Nanobody variants against a bacterial plasmid stabilization protein

The nanobody covered a surface of the plasmid stabilization protein where helices lay alongside a small sheet. Nonpolar side chains ran between the helices and the first strand, bordered by polar and charged residues, many of them acidic. The effect of each edit was inferred from predicted complexes, so structures and outcomes alike were computed, not measured.

Target sequence: MQVEFLEKFNRDLEKISNNVLKSALVKVIERIEKANSIFEISNVKKLSGHKSAYRIRIGDYRVGIFIDGDFIQFGRIAHRKDIYKIFP

Starting nanobody: EVQLVESGGGLVQPGGSLTLSCAASGFTVSHKYMAWYRQAPGKKRELVAGIISLDLTNYMDSVKGRFTISRDNAKNSVYLQMNSLRAEDTAVYYCATSRTDEGIRSWVWGQGTLVTVSS

A model of the two together, with the target as the first chain:
């Protein structure tokens, strides 16, 4: 699947200095790029009330994504207690 | 005019090194996901490397430790440093990004630059 990263995601990520999270995030990105379907990715939940919004769990962090055909858009990344305030 | 122009391809011996360049115009690279893809004859186009930020990059397994993607915001350019080149690295290399205009998403591709690894 093809990935893209929205400007807000990049700004969120630049504020995070957690190297363990960044390493885990890269592994998730690599799995998504090899996958044929989002169902191949563990720890993904669809957000109710939204057609294309999903959340990926990486430790204490959450990654908000949108899915549009073969594109997976990384929208936001935040701590689990903060993600619902900013995503979708 | 949104454009990506690749350069730096050529013929190189196995074990050699090459630096590919991607000059962008019509947008700024500084906050964009920028990627290098490659396509060998008769094969599907495959992702080689991507850059999200200066400290976050992703690579296909076969190039990890050999290739390095980088970004120069002042030159509005992205680079692929290729070291320890192998015959299987022979391909046309493309610089790419996505663009969204008024909710319509499309890929922007360069013309490609040929890399040939041969004795």
């Amino acid at each position: 699947m093809q990935v893209e990263f929205l400007e807000k995601f990049n700004r969120d990520l630049e504020k995070i200095s957690n190297n363990v999270l960044k390493s885990a995030l890269v592994k998730v990105i690599e799995r998504i790029e090899k996958a044929n379907s989002i169902f191949e990715i563990s720890n993904v939940k669809k957000l109710s009330g939204h057609k294309s919004a999903y959340r990926i769990r990486i430790g204490d962090y959450r990654v908000g994504i949108f899915i549009d055909g073969d594109f997976i858009q990384f929208g936001r990344i935040a701590h689990r207690k903060d993600i619902y305030k900013i995503f979708p | 005019e949104v454009q990506l122009v690749e350069s730096g391809g050529g013929l190189v011996q196995p074990g050699g090194s090459l630096t590919l360049s991607c000059a962008a115009s019509g947008f700024t690279v500084s906050h964009k996901y920028m990627a290098w893809y490659r396509q060998a004859p008769g094969k599907k186009r495959e992702l080689v490397a991507g850059i999200i930020s200066l400290d976050l990059t992703n690579y296909m397994d076969s190039v990890k430790g050999r290739f390095t993607i980088s970004r120069d915001n002042a030159k509005n350019s992205v680079y692929l440093q290729m070291n320890s080149l192998r015959a299987e690295d022979t391909a046309v290399y493309y610089c790419a990004t996505s663009r969204t205009d008024e909710g319509i998403r499309s890929w922007v591709w360069g013309q490609g630059t040929l890399v040939t690894v041969s004795s």

In the starting model, binder Y33 in CDR1 and I52 in CDR2 met target F5, while binder L56 and N58 lay along the helix carrying target V26, E30 and E33. CDR3 reached the strands around target Q2, E4, D68 and F71. Numbering here is sequential along each chain and follows no antibody scheme. Each variant was made from the parent sequence, meaning the best design at that point, and only edits that improved on it were carried forward.

1. If tested, L56G would be expected to come out far behind the parent sequence. Binder L56 in CDR2 had rested against target V26, and with glycine there the complex could not be placed reliably. Removing the side chain probably cost a nonpolar contact with the helix and may also have loosened the loop.

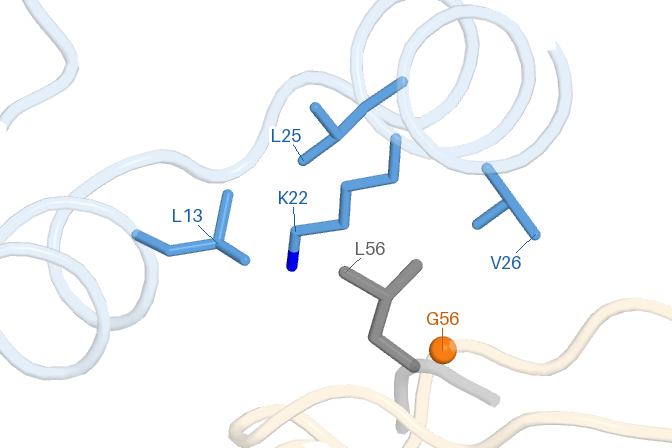
L56G, with the old side chain in gray, the new residue in orange and target L13, K22, L25 and V26 in blue. The close-ups each come from a single predicted structure, whose polar contacts are dashed; a bond that most other predictions lack is treated as absent in the text.

2. The R105F variant's predicted binding underperformed that of the parent sequence. Binder R105 in CDR3 had lain against target E4 and F71 and formed salt bridges with E4 and D68. The variant had no dependable binding geometry. The charge was gone, but the trouble may equally have been a rigid, bulky ring beside the target's carboxylates.

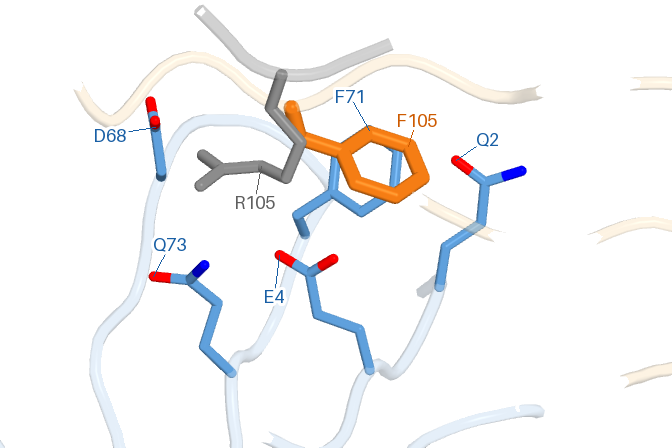
R105F laid onto the earlier design's pose, near target E4, D68 and F71.

3. With Y33M, modelled binding came out weaker than for the parent sequence. The binder's tyrosine had covered target V3 and F5 and made a hydrogen bond to target E33. Methionine offered nonpolar bulk without a ring or a hydrogen-bond donor, which may explain why the nanobody's position became uncertain.

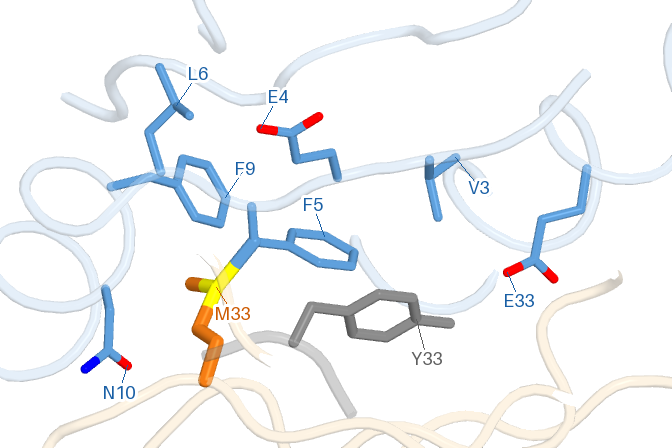
Y33M beside target V3, F5 and E33.

4. Under I52N, predicted affinity for the target went down. Binder I52 in CDR2 had touched the ring of target F5, and the variant settled into no clear arrangement. Asparagine is close to isoleucine in size, so the likely problem was a polar amide facing a nonpolar surface.

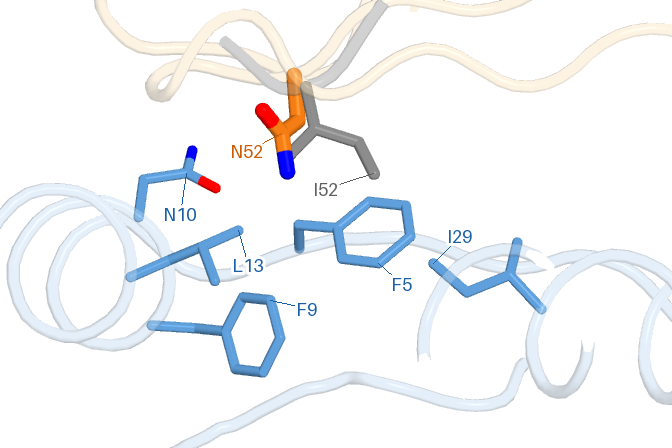
I52N overlaid on the earlier design's pose, with target F5, F9, L13 and I29.

5. The prediction for Y33P against the target was unfavorable. Proline replaced the CDR1 side chain that had reached target V3, F5 and E33, and no trustworthy complex emerged. Its small ring presumably could not span that distance, and its constrained backbone may have distorted the end of the loop.

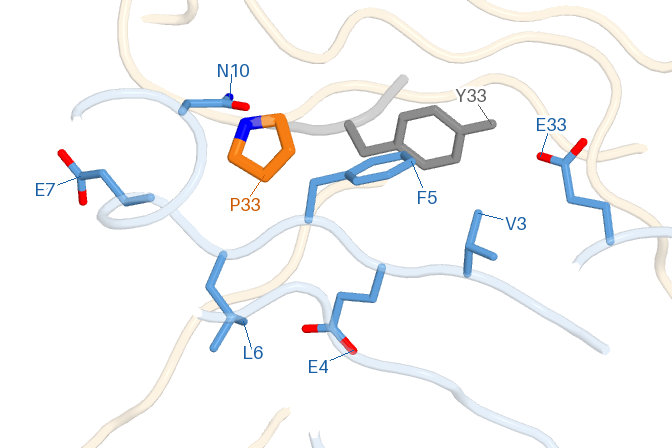
Y33P with target V3, E4, F5 and E33.

6. The W107S variant was compared with the parent sequence, and its predicted binding was judged equivalent. Binder W107 in CDR3 had contacted target Q2 and F71, with a hydrogen bond to Q2, whereas serine made no consistent contact. Binder H31 gained a hydrogen bond to target E14, and binder T100 replaced S98 in bonding to target E4. These shifts may have offset the loss, or the tryptophan may have contributed little. W107 stayed.

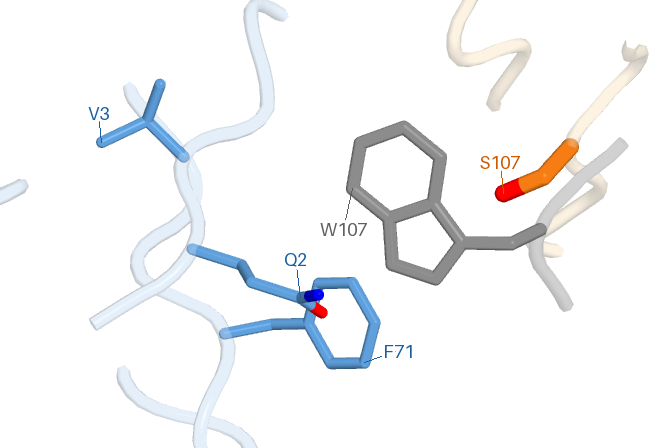
W107S near target Q2, V3 and F71.

7. In a test, Y33I would be predicted to finish behind the parent sequence. The model was too uncertain to show what replaced the tyrosine's contacts with target V3, F5 and E33. Taken with methionine and proline, this branched side chain suggested that nonpolar character alone was insufficient at binder position 33.

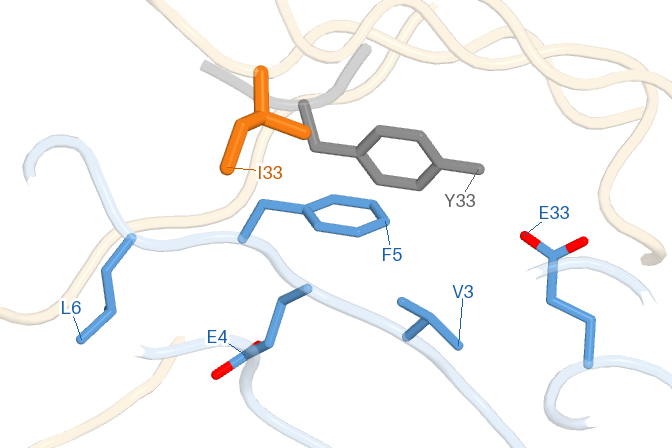
Y33I alongside target V3, F5 and E33.

8. The Y33R variant's computed binding paralleled that of the parent sequence. Arginine kept the packing against target V3 and F5 and turned the hydrogen bond with target E33 into a salt bridge. Binder I52 also reached target V26 and I29, while binder W107 lost its hydrogen bond to target Q2. A long side chain with a flat, hydrogen-donating end apparently could stand in for tyrosine, but the edit was not kept.

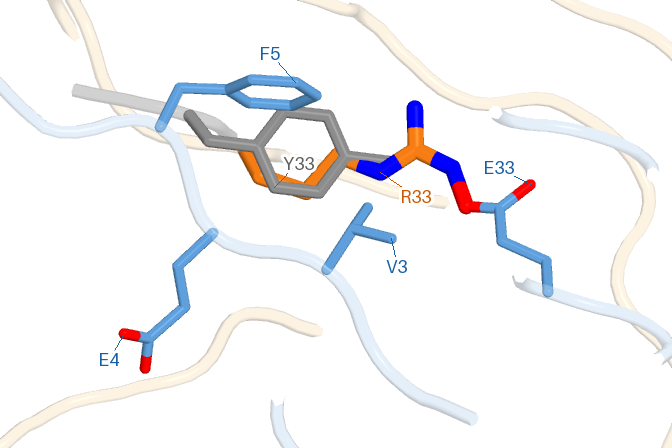
Y33R with target V3, E4, F5 and E33.

9. With N58K, predicted binding came out about equal to that of the parent sequence. Binder N58 in CDR2 had leaned on target E30 and hydrogen-bonded to E33. Lysine instead touched target I29 and formed a salt bridge with E33, which lost its contact with binder framework residue L47. Trading one polar interaction for another seemed to bring no net benefit.

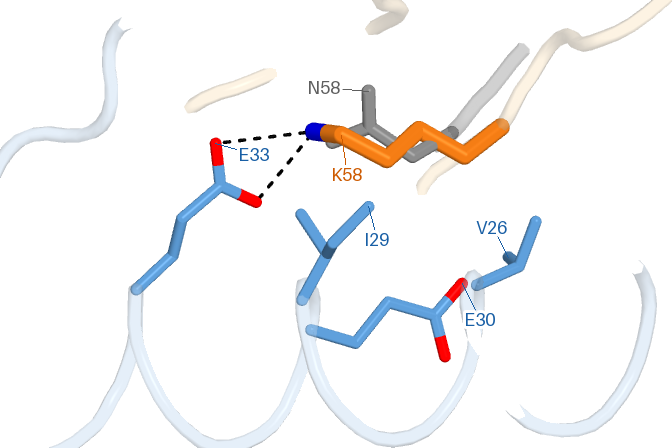
N58K beside target V26, I29, E30 and E33.

10. Under I52E, computed affinity fell sharply. The isoleucine that had met target F5 was gone, and the nanobody had no reliable placement. Burying a carboxylate against nonpolar residues generally costs more than burying a neutral amide, which would fit the larger drop here than with asparagine.

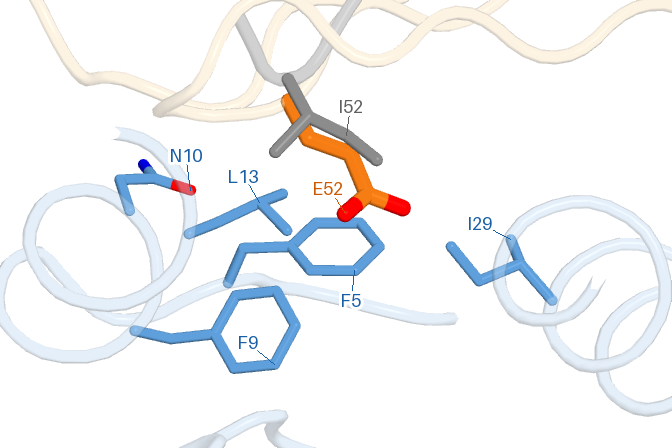
I52E superimposed on the earlier design's pose, near target F5, F9, L13 and I29.

11. For L56A, the modelled effect on binding was unfavorable. The complex again could not be positioned with confidence, and a methyl group was probably too short to replace leucine against target V26. The loss was smaller than with glycine, consistent with alanine preserving a little packing or backbone stiffness.

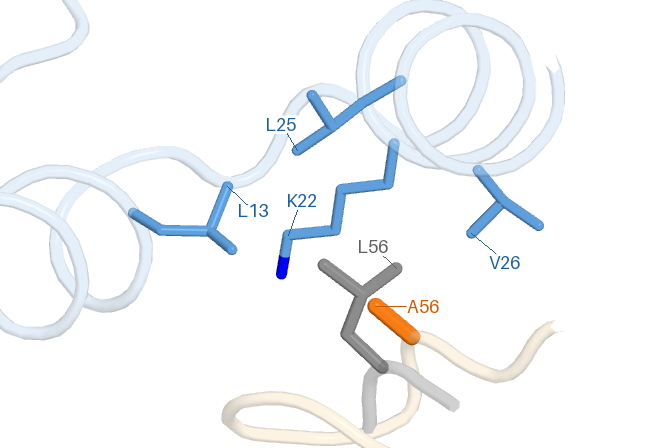
L56A with target L13, K22, L25 and V26.

12. The N58F variant was assessed against the parent sequence, and its predicted binding was judged far better. Phenylalanine gave up the hydrogen bond to target E33, kept the contact with E30 and extended to target V3, F5 and I29. The ring appeared to fill a nonpolar space between strand and helix that asparagine and lysine had left largely unused. Binder K32 gained a salt bridge with target E7, binder I52 reached target L13, and binder S53 bonded to the backbone of target N10. Hydrogen bonds from binder Y33 to target E33 and from binder W107 to target Q2 were lost. N58F entered the parent sequence.

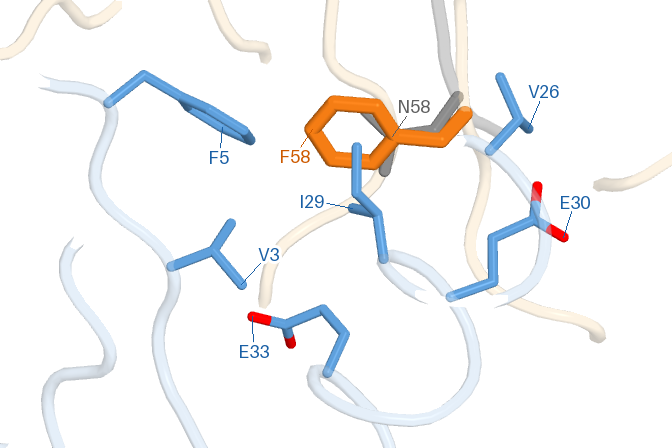
N58F among target V3, F5, I29, E30 and E33.

13. If tested, F58M would be expected to fall far behind the new parent sequence. Where the ring had touched target V3, F5, I29 and E30, methionine touched only I29. The contacts just gained by binder K32, I52 and S53 disappeared, although binder R105 added packing against target D68. The site seemed to need the breadth and rigidity of an aromatic ring.

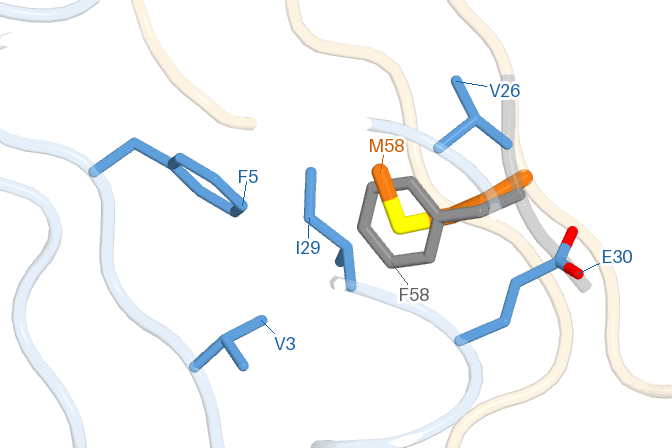
F58M with target V3, F5, I29 and E30.

14. In predicted binding, the Y59V variant underperformed the parent sequence. Binder Y59 in CDR2 had made a backbone hydrogen bond to target E30, which valine only grazed. Binder S53 lost its hold on target N10, and binder L54 left target L13, while binder I52, F58 and M60 gained contacts with target F9, V26 and E33, respectively. Since valine has the same backbone groups, the effect was probably indirect, through a shift in how CDR2 sat.

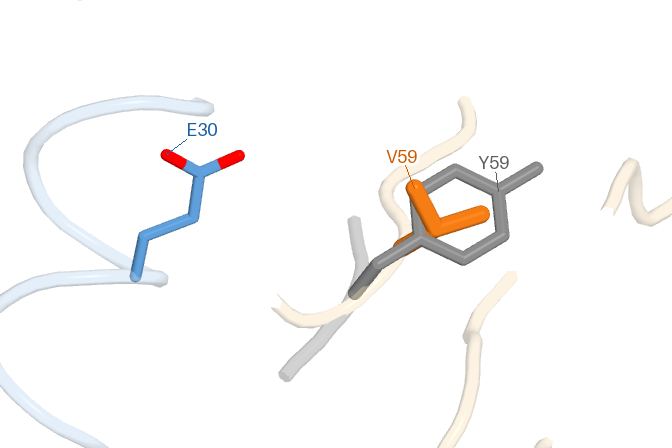
Y59V next to target E30.

15. With R105G, modelled binding came out stronger than for the parent sequence. The salt bridges to target E4 and D68 and the packing against F71 gave way to a backbone hydrogen bond with E4. Binder Y33 and S98 gained packing against target E4, and binder I104 against target D68, while binder T100 lost its hydrogen bond to E4 and W107 its packing there. Glycine may have let CDR3 settle against the sheet in a way that neither arginine nor phenylalanine allowed. R105G was carried forward with N58F.

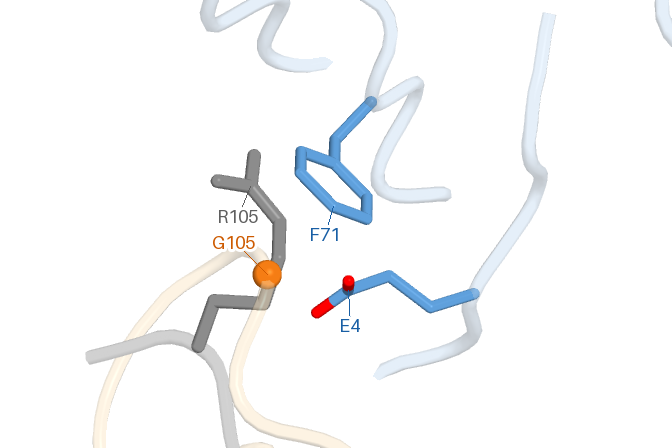
R105G with the old binder laid onto the new pose, near target E4 and F71.

16. Under Y33D, predicted affinity dropped steeply. In this parent sequence the tyrosine lay across target V3, E4 and F5, and aspartate retained only F5. Binder S53 also drew away from target N10 and E14, though binder W107 regained target E4. The short side chain covered less of the strand, and its charge was probably repelled by target E4 and E33.

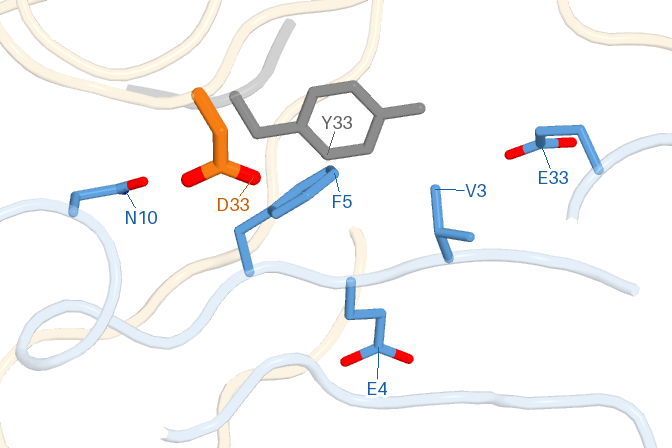
Y33D beside target V3, E4, F5 and E33.

17. H31R had no clear effect on computed binding. Binder H31 in CDR1 had hydrogen-bonded to target E14, and arginine lay against the same residue and formed a salt bridge. The added attraction may have been cancelled by the cost of ordering and desolvating a long, charged side chain. Histidine was retained.

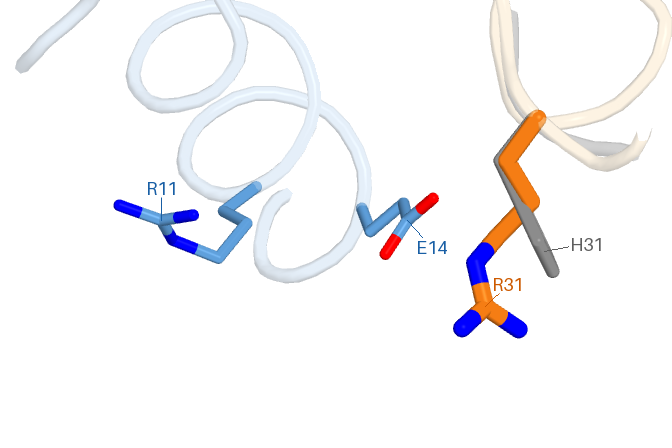
H31R near target R11 and E14.

18. The S53V variant was weighed against the parent sequence, and its predicted binding was judged better. Valine at this CDR2 position kept serine's contacts with target N10 and E14 and added target L13. Binder framework residue Y37 gained a hydrogen bond to target Q2, while binder Y33 lost contact with target E4 and binder F58 with target F5. A small, branched nonpolar group probably suited the helix face at L13 better than a hydroxyl. S53V joined the parent sequence.

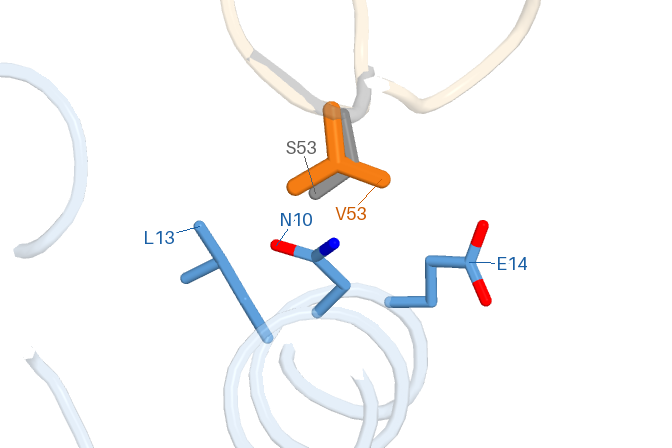
S53V against target N10, L13 and E14.

19. If tested, I104P would be expected to come out level with the parent sequence. Binder I104 in CDR3 had contacted target D68, F71 and Q73, and proline kept D68 and Q73. The contact with F71 was apparently dispensable, or a stiffer loop made up for it. The edit was not kept.

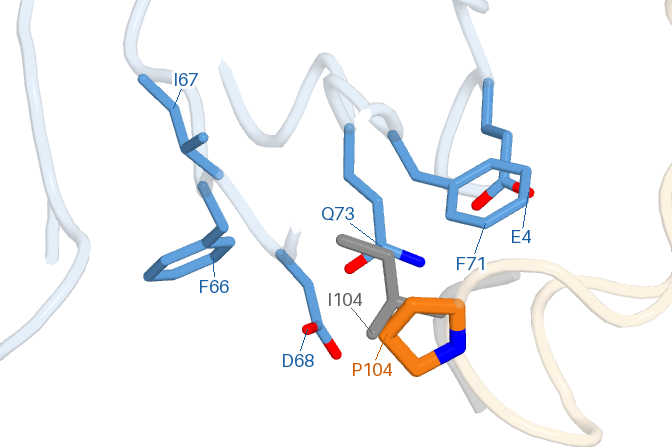
I104P with target D68, F71 and Q73.

The best design overall was S53V/N58F/R105G. Its predicted binding ranked far above that of the starting nanobody, and its interface was modelled with confidence.

Final nanobody: EVQLVESGGGLVQPGGSLTLSCAASGFTVSHKYMAWYRQAPGKKRELVAGIIVLDLTFYMDSVKGRFTISRDNAKNSVYLQMNSLRAEDTAVYYCATSRTDEGIGSWVWGQGTLVTVSS

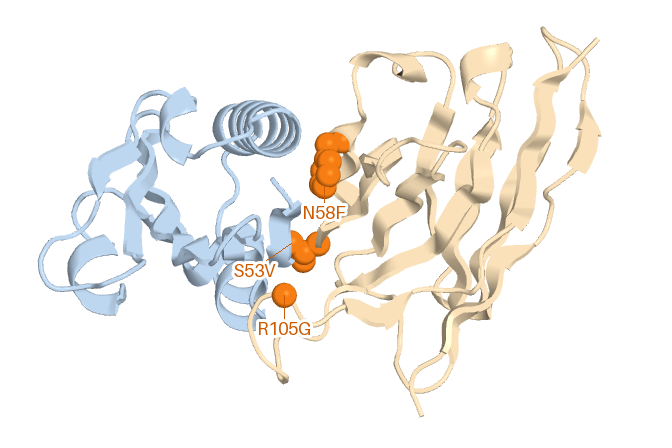
The whole final complex, with the target in pale blue, the binder in pale orange and the side chains that differ from the start as orange spheres.

The predictions favored a binder that covered the target's nonpolar strip with CDR2. The largest gain came from an aromatic ring at binder position 58, which ended up against target I29 and E30. Valine was preferred to serine at 53, beside target L13. Isoleucine at 52 rested on target F5, and leucine at 56 lay on the helix, first at target V26 and finally at K22. Polar or acidic replacements at 52, shorter residues at 56, methionine at 58 and valine at 59 all weakened predicted binding.

At binder position 33, the models favored a long side chain with a flat end over target V3 and F5. Tyrosine served, and arginine matched it in the starting background, whereas methionine, isoleucine, proline and especially aspartate fared worse. In CDR3, they favored glycine at 105 with its backbone bonded to target E4, and disfavored phenylalanine. Binder positions 31, 104 and 107 each tolerated the one replacement tried.

Binder framework residues D61 and K64 kept salt bridges with target K34 and E30 but were never varied. New salt bridges from binder positions 31, 33 and 58 brought no predicted gain. Despite the acidic residues on this surface, the predictions favored well-fitted nonpolar packing and a close backbone approach over added positive charge.